The target, an ABC-type transport auxiliary lipoprotein component domain-containing protein from Neisseriaceae: MKKYLWLAALGILSACASSADNNTHYHQLPDSAFHAPTQRNNEVAIQIVLAEPLKNENLLYQTDDYHLNFAQKNLWAAPLSDALAANLANKLNAFSGSHTYVPQPLADSNASILKVYFDRFQGTYRGETQISGYAQSANGARRPFVIATPQRGDGYTAMLDSLNAGLSEVAQIIAR

The starting design, a 67-residue minibinder: DAERRARFVLSKALEDLDNPEALRRLMDDPDGDYDEAELAQFPGWVQEALRRYFRAVRERARRRRRR

Structure prediction before any mutation:
Amino acid sequence: MKKYLWLAALGILSACASSADNNTHYHQLPDSAFHAPTQRNNEVAIQIVLAEPLKNENLLYQTDDYHLNFAQKNLWAAPLSDALAANLANKLNAFSGSHTYVPQPLADSNASILKVYFDRFQGTYRGETQISGYAQSANGARRPFVIATPQRGDGYTAMLDSLNAGLSEVAQIIAR
Amino acid sequence: DAERRARFVLSKALEDLDNPEALRRLMDDPDGDYDEAELAQFPGWVQEALRRYFRAVRERARRRRRR
């Protein structure tokens, strides 16, 4: 009994390792490595909140008016919330002189909170990507965003470029 | 415009299927000819995108013949 359990465990581990998917692509969101500013003044911690479809590791795209596809072979390389926090921090720090934006886990514990909620972060069949949600500052003011950005080219790489361009518009809305 | 939209969906399918070569061969057919057995191997959303794509390809080919 112990001999067969050992052989079964080895077989399962070997099968899992040998069944690794050679066609699976892990995508980095552009501009998602946080660039910590040299001076960190008046820190604002970015908290990302995701709607349920965005919590999965799959890249998302709308295939028609009624259906959302979860890409089975195209996954986020890191949790999307972490990638979004870093991306928006980098973009906001390029605009801001009075505040330093930092992903929440890296921020001063006394930093004020900028909450950014996303309910769409996806490709579409219409030749564009869609980003929507709202940003909420520490004083409770809410600024909604609904952004459609042209996709210049086919496939997931062009989709990521379009999403990144759309995030620049989100950052501009937040910075206003 | 219908052809471009179907191509956007199919371009993601090409990067997401286990064996994209069968899909690529169908998309390369200049006359848009297929049979249902060839479509049945794909997920339903891919089959629908292919039908929209072939409809547009056949329409374009028909217009060329009238010249």

The site combined strand residues of the target, including Tyr61, Thr63, Asn69 and Asn74, with loops at Ala71–Lys73, Tyr125–Arg126 and Asp154–Gly155, and the helical residues Tyr156 and Met159. The binder laid its first helix across this surface, with Asp18 in the following loop and Trp45 in the fourth helix also making contact.

All structures and binding changes here are computational predictions, not experimental observations. Each round tested one or two swaps against the baseline, the best design up to that point.

## Round 1: K12R

Compared with the baseline, the binder carrying K12R showed a predicted loss of affinity. The binder's Lys12 had rested against the target's Tyr61, Tyr156 and Met159. Arginine kept the charge, but its broad guanidinium group may have fitted poorly there. The complex could not be modelled reliably, so that remains a guess, and lysine stayed.

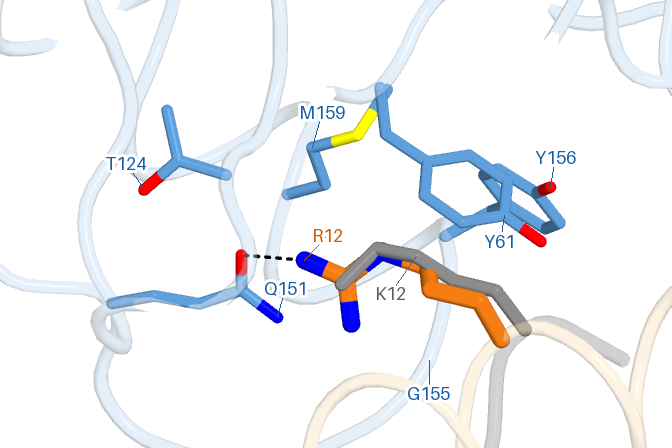
K12R near the target's Tyr61, Tyr156 and Met159, with the old side chain gray, the new one orange and target residues blue. Dashes in these pictures mark polar contacts in a single prediction; a bond that most other predictions lack is treated as absent in the text.

## Round 2: D16T

After D16T, the predicted affinity was far lower. The binder's Asp16 had hydrogen-bonded to the backbone of the target's Gln72 and Lys73, and to Asn74. The variant had no trustworthy model, but a threonine hydroxyl is probably a poor substitute for a carboxylate accepting hydrogen bonds from several directions. Aspartate remained.

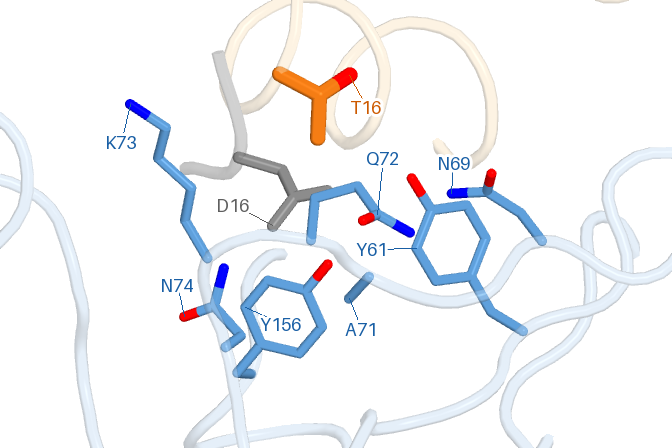
D16T beside the target's Ala71, Gln72, Lys73 and Asn74.

## Round 3: K12D

With K12D, the predicted association seemed to hold. Aspartate still touched the target's Tyr61 and Tyr156 but lost Met159, while the backbone of the binder's Phe8 and Val9 gained hydrogen bonds to Tyr61. Positive charge was apparently dispensable here. With no clear gain, the baseline stood.

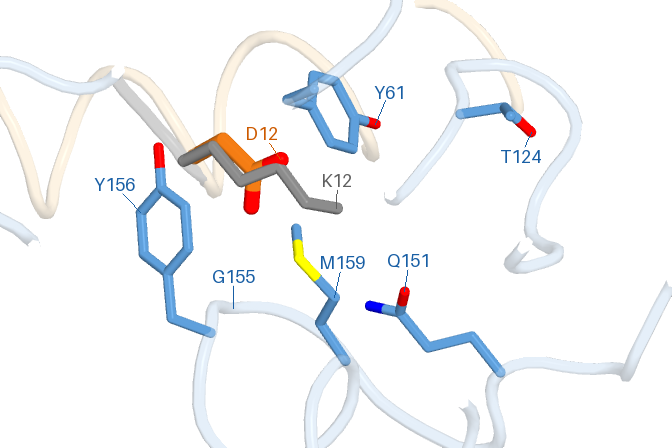
K12D with the target's Tyr61, Tyr156 and Met159.

## Round 4: A13R

With A13R in place, the binder was predicted to fall far below the baseline. Its Ala13 had only grazed the target's Tyr61. No reliable arrangement emerged for arginine, and I suspect there was too little room for a long, charged side chain. The swap was dropped.

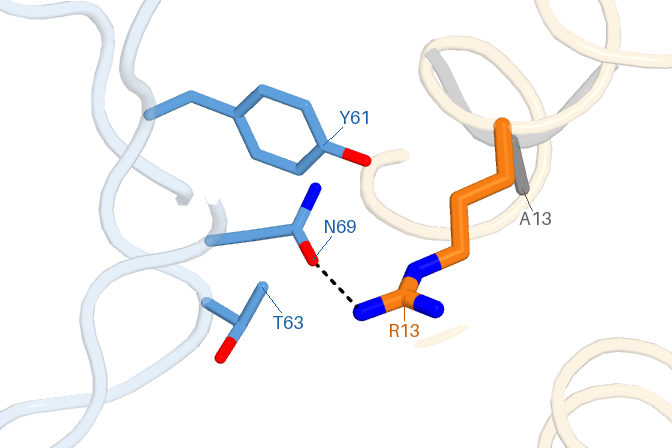
A13R near the target's Tyr61, Thr63 and Asn69.

## Round 5: F8R

Relative to the baseline, F8R brought a predicted gain in affinity. Arginine lay against the target's Arg126 and Gly127, just as phenylalanine had, so the contacts did not explain the gain. A flexible polar side chain may simply have suited this loop better. This design became the baseline.

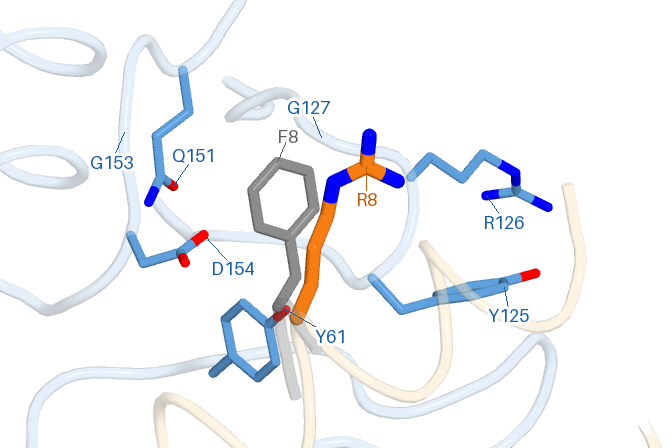
F8R alongside the target's Arg126, Gly127 and Asp154.

## Round 6: D16E

After D16E, the computed affinity was lower. Glutamate kept the hydrogen bonds to the target's Gln72, Lys73 and Asn74 and added one to Tyr156. However, it no longer nestled against Lys73, the binder's Glu15 lost contact with Gly155, and its Trp45 lost a hydrogen bond to Asn69. The extra methylene may have nudged the binder out of register, and it was not kept.

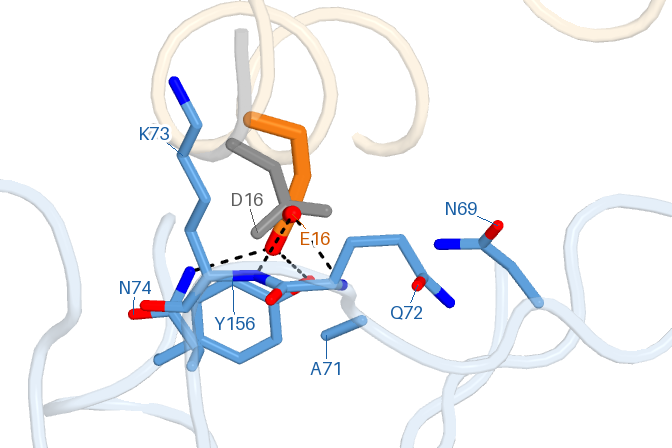
D16E with the target's Gln72, Lys73, Asn74 and Tyr156.

## Round 7: K12P

With K12P, the modelled association seemed to deteriorate. Proline retained the target's Tyr61 and Tyr156 but gave up Gly155 and Met159. The binder's Ser11 gained a backbone partner in Gly155, while its Arg5 and Val9 lost Tyr125 and Thr63, respectively. Since aspartate had lost Met159 harmlessly, the likelier cause was proline distorting the helix. Lysine stayed.

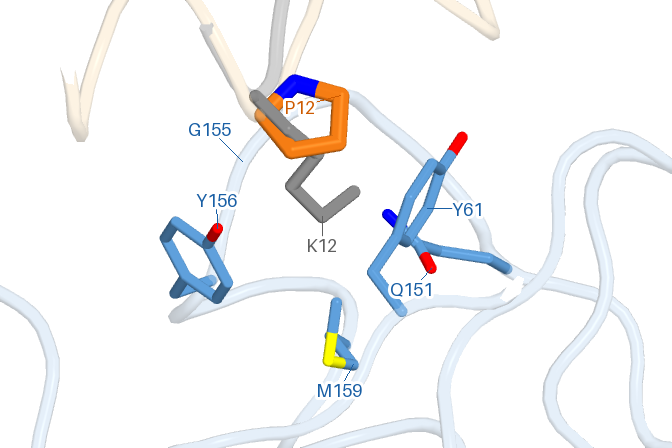
K12P among the target's Tyr61, Gly155, Tyr156 and Met159.

## Round 8: R8E

With R8E in place, the binder was predicted to roughly match the baseline. Glutamate left the target's Arg126 and Gly127 to lie against Asp154 and hydrogen-bond to Gln151 and the Gly155 backbone. With polar partners on both sides, this position could apparently accommodate either charge. Arg8 was retained.

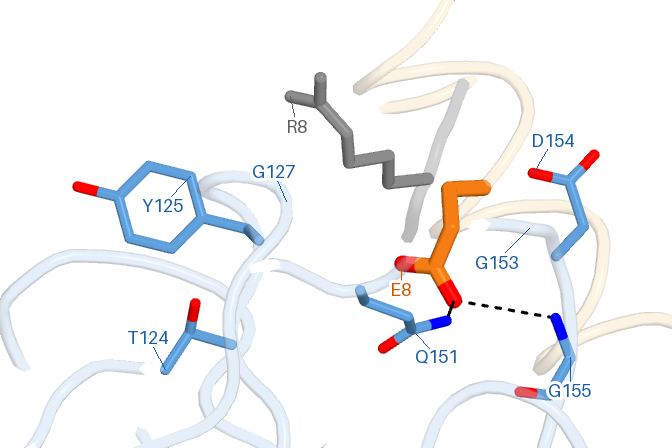
R8E with the target's Gly127, Gln151, Asp154 and Gly155.

## Round 9: R8H and V9I

Against the baseline, the binder carrying R8H and V9I showed a predicted loss of affinity. Histidine kept the target's Gly127 and hydrogen-bonded to Asp154, but lost Arg126. Isoleucine touched only Tyr125, whereas valine had also met Tyr61 and Thr63. Farther along, the binder's Glu15 lost its hydrogen bond to the Tyr156 backbone. The helix may have shifted, though neither swap could be blamed individually. Both were discarded.

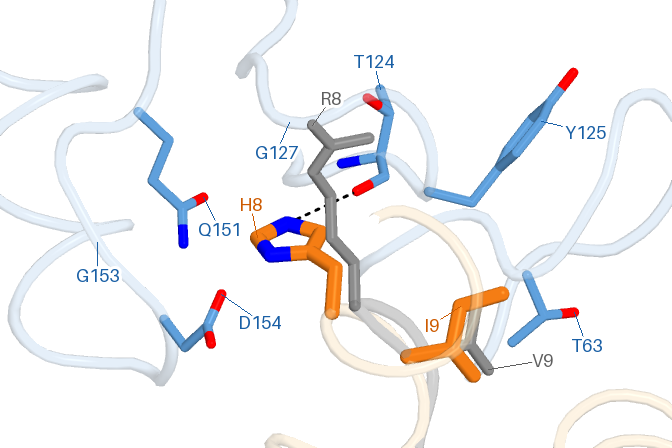
R8H and V9I near the target's Thr63, Tyr125, Gly127 and Asp154.

## Round 10: R5E and W45Y

After R5E and W45Y, the predicted affinity was higher. The binder's Arg5 had sat close to the target's Arg126, and glutamate replaced that repulsion with a salt bridge while staying against Tyr125. Tyrosine at 45 covered Thr63 and Asn69 as tryptophan had, without the hydrogen bond to Asn69. The charge reversal is the more obvious explanation, but it was never tested alone. Both swaps entered the baseline.

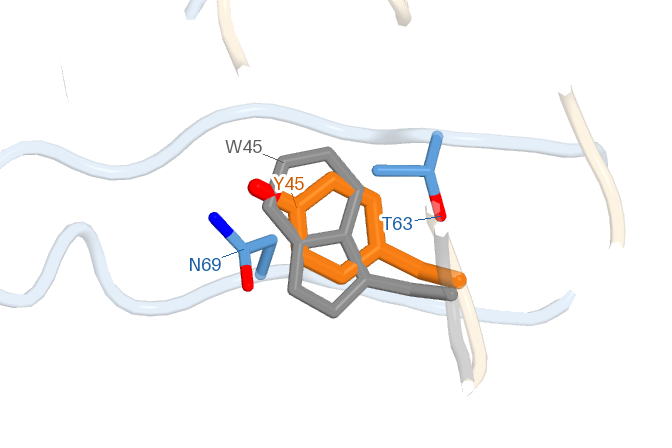
W45Y beside the target's Thr63 and Asn69.

## Round 11: K12W

With K12W, the predicted association seemed to improve. Tryptophan kept lysine's contacts with the target's Tyr61, Gly155, Tyr156 and Met159 and extended to Gly123 and Thr124. It also hydrogen-bonded to the Gly155 backbone and, through its own backbone, to Tyr156. The binder's Arg8 traded Arg126 and Tyr61 for Tyr125 and a salt bridge with Asp154.

A rigid, flat indole plausibly filled this hollow of aromatic rings and glycines better than the other side chains tried. Trp12 joined the baseline.

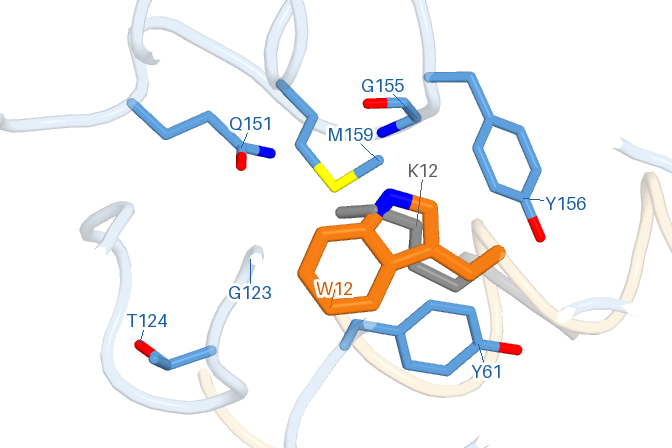
K12W among the target's Tyr61, Gly123, Thr124, Gly155, Tyr156 and Met159.

## Round 12: S11R

With S11R in place, the binder appeared to equal the baseline in predicted affinity. Serine had touched the target's Asp154, and arginine added a salt bridge to it. The binder's Arg7 and Arg8 already paired with that carboxylate, so another positive charge probably had little to offer. Serine stayed.

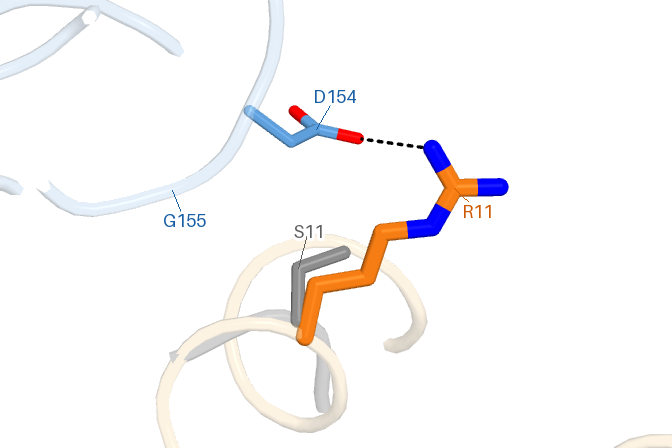
S11R next to the target's Asp154 and Gly155.

## Round 13: D18E

Compared with the baseline, D18E produced essentially no change in predicted affinity. Either acid formed a salt bridge from the binder's loop to the target's Lys73, whose flexible side chain presumably absorbed the difference in length. Asp18 was kept.

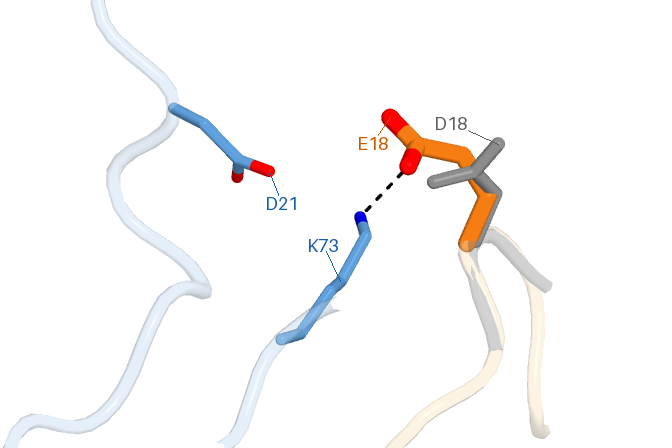
D18E with the target's Lys73.

## Round 14: R52Q

After R52Q, the computed affinity was about the same. Arg52, in the binder's fourth helix, had merely brushed the target's Thr63, and glutamine made no lasting contact. So marginal a touch was probably worth little. The baseline was unchanged.

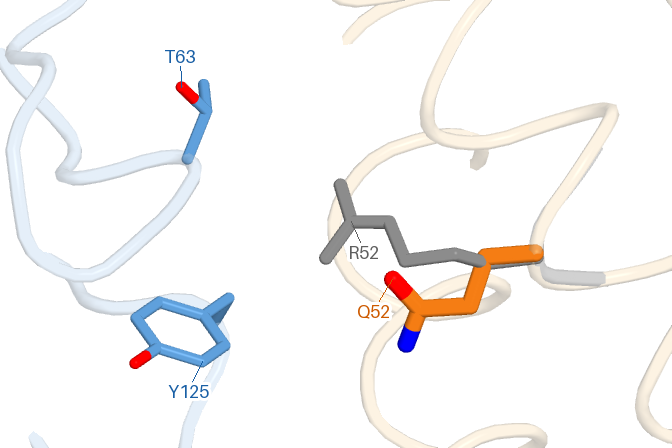
R52Q near the target's Thr63 and Tyr125.

## Round 15: R52E

With R52E, the modelled association seemed to hold. Glutamate gave up arginine's faint contact with the target's Thr63 and found no stable partner. Positive, neutral and negative side chains had now fared alike, suggesting that this position lay outside the working interface. Arginine remained.

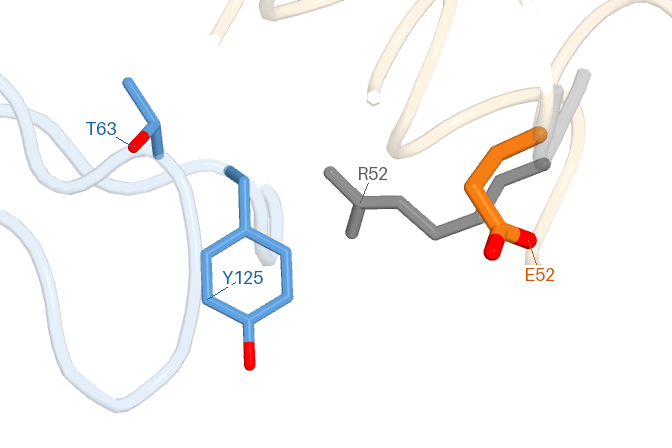
R52E near the target's Thr63 and Tyr125.

## Round 16: W12M and D16V

With W12M and D16V in place, the binder was predicted to underperform the baseline by a wide margin. The complex could not be placed with confidence. Methionine lacked the ring and NH with which tryptophan had engaged the hollow by the target's Gly155, and valine had no side-chain means of hydrogen-bonding to Gln72–Asn74. Either loss could have mattered, and neither swap was kept.

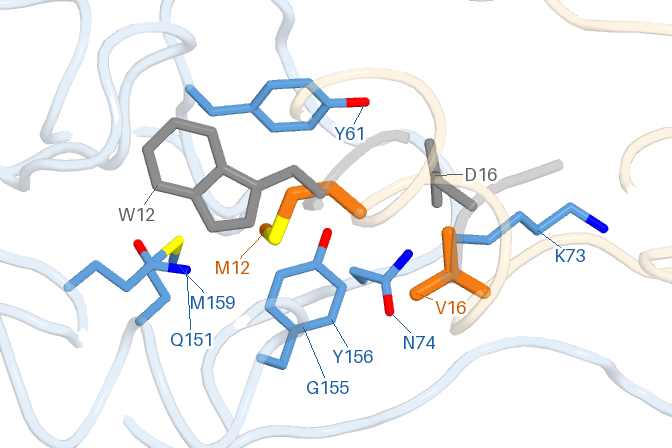
W12M and D16V with the target's Tyr61, Lys73, Asn74, Tyr156 and Met159.

## Round 17: V9I and A13L

Relative to the baseline, the binder carrying V9I and A13L lost predicted affinity. Isoleucine preserved valine's contacts with the target's Thr63 and Tyr125, and leucine only skimmed Tyr61 and Asn69. Despite small gains at the binder's Ser11 and Asp16, its Tyr45 lost contact with Thr63 and Tyr61, including a hydrogen bond to the latter. Added bulk from either swap may have pushed Tyr45 away. Both were dropped.

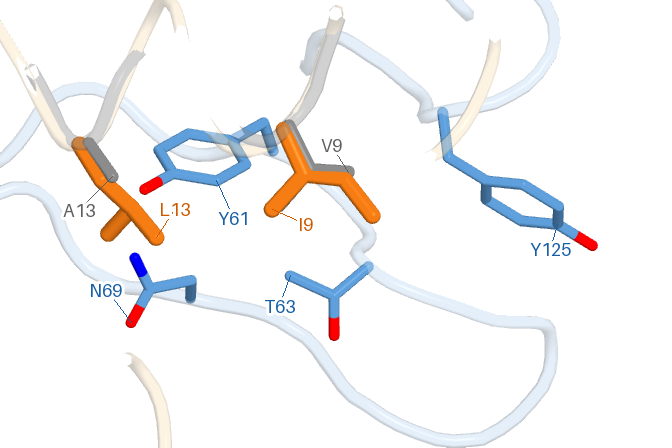
V9I and A13L near the target's Tyr61, Thr63, Asn69 and Tyr125.

## Round 18: D16Y

After D16Y, the predicted affinity was far lower. Aspartate had fitted against the target's Ala71 and Gln72, hydrogen-bonding along the Gln72–Asn74 backbone. The tyrosine variant gave no dependable model, but a bulky, neutral ring seems unlikely to reproduce that compact network. Asp16 stayed.

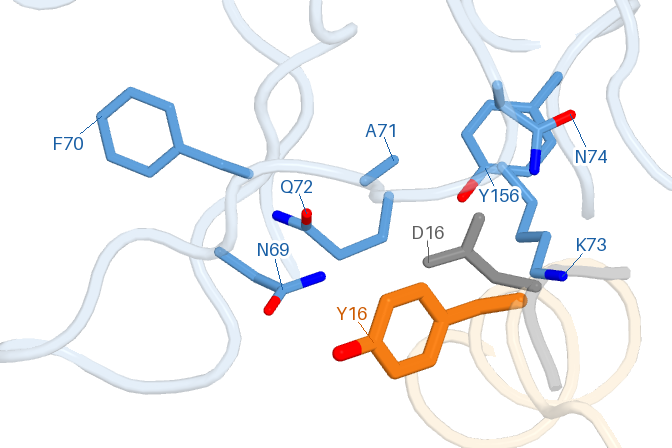
D16Y beside the target's Ala71, Gln72, Lys73 and Asn74.

## What the target wants

The best design was the one from round 11, carrying R5E, F8R, K12W and W45Y: DAEREARRVLSWALEDLDNPEALRRLMDDPDGDYDEAELAQFPGYVQEALRRYFRAVRERARRRRRR

Its interface was modelled with confidence, and it was predicted to bind far better than the starting design.

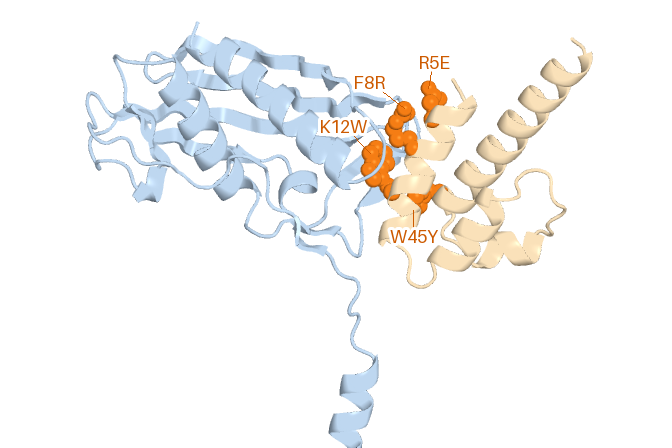
The whole final complex, with the target pale blue, the binder pale orange and side chains that differ from the start shown as orange spheres.

The predictions favored an interface built around binder positions 12 and 16. At 12 they preferred tryptophan, filling the hollow lined by the target's Tyr61, Gly155, Tyr156 and Met159; arginine and proline were both disfavored. At 16 they called for aspartate, a short carboxylate facing the Gln72–Asn74 backbone. Even glutamate fell short, and every design with a neutral residue there fared far worse.

Around these anchors, the favored design matched the target's charges, with Glu5 opposite Arg126, Arg7 and Arg8 beside Asp154, and an acid at 18 for Lys73. Binder position 8 did better with arginine than phenylalanine, though glutamate served about as well. Tyr45 covered the target's Tyr61, Thr63 and Asn69, but its benefit was never separated from that of Glu5.

The predictions also favored keeping the binder's Val9 and Ala13 small, although only A13R tested that on its own. Extra positive charge at 11 added nothing evident, and position 52 tolerated either charge. Above all, the models argued against replacing Asp16 or crowding position 13.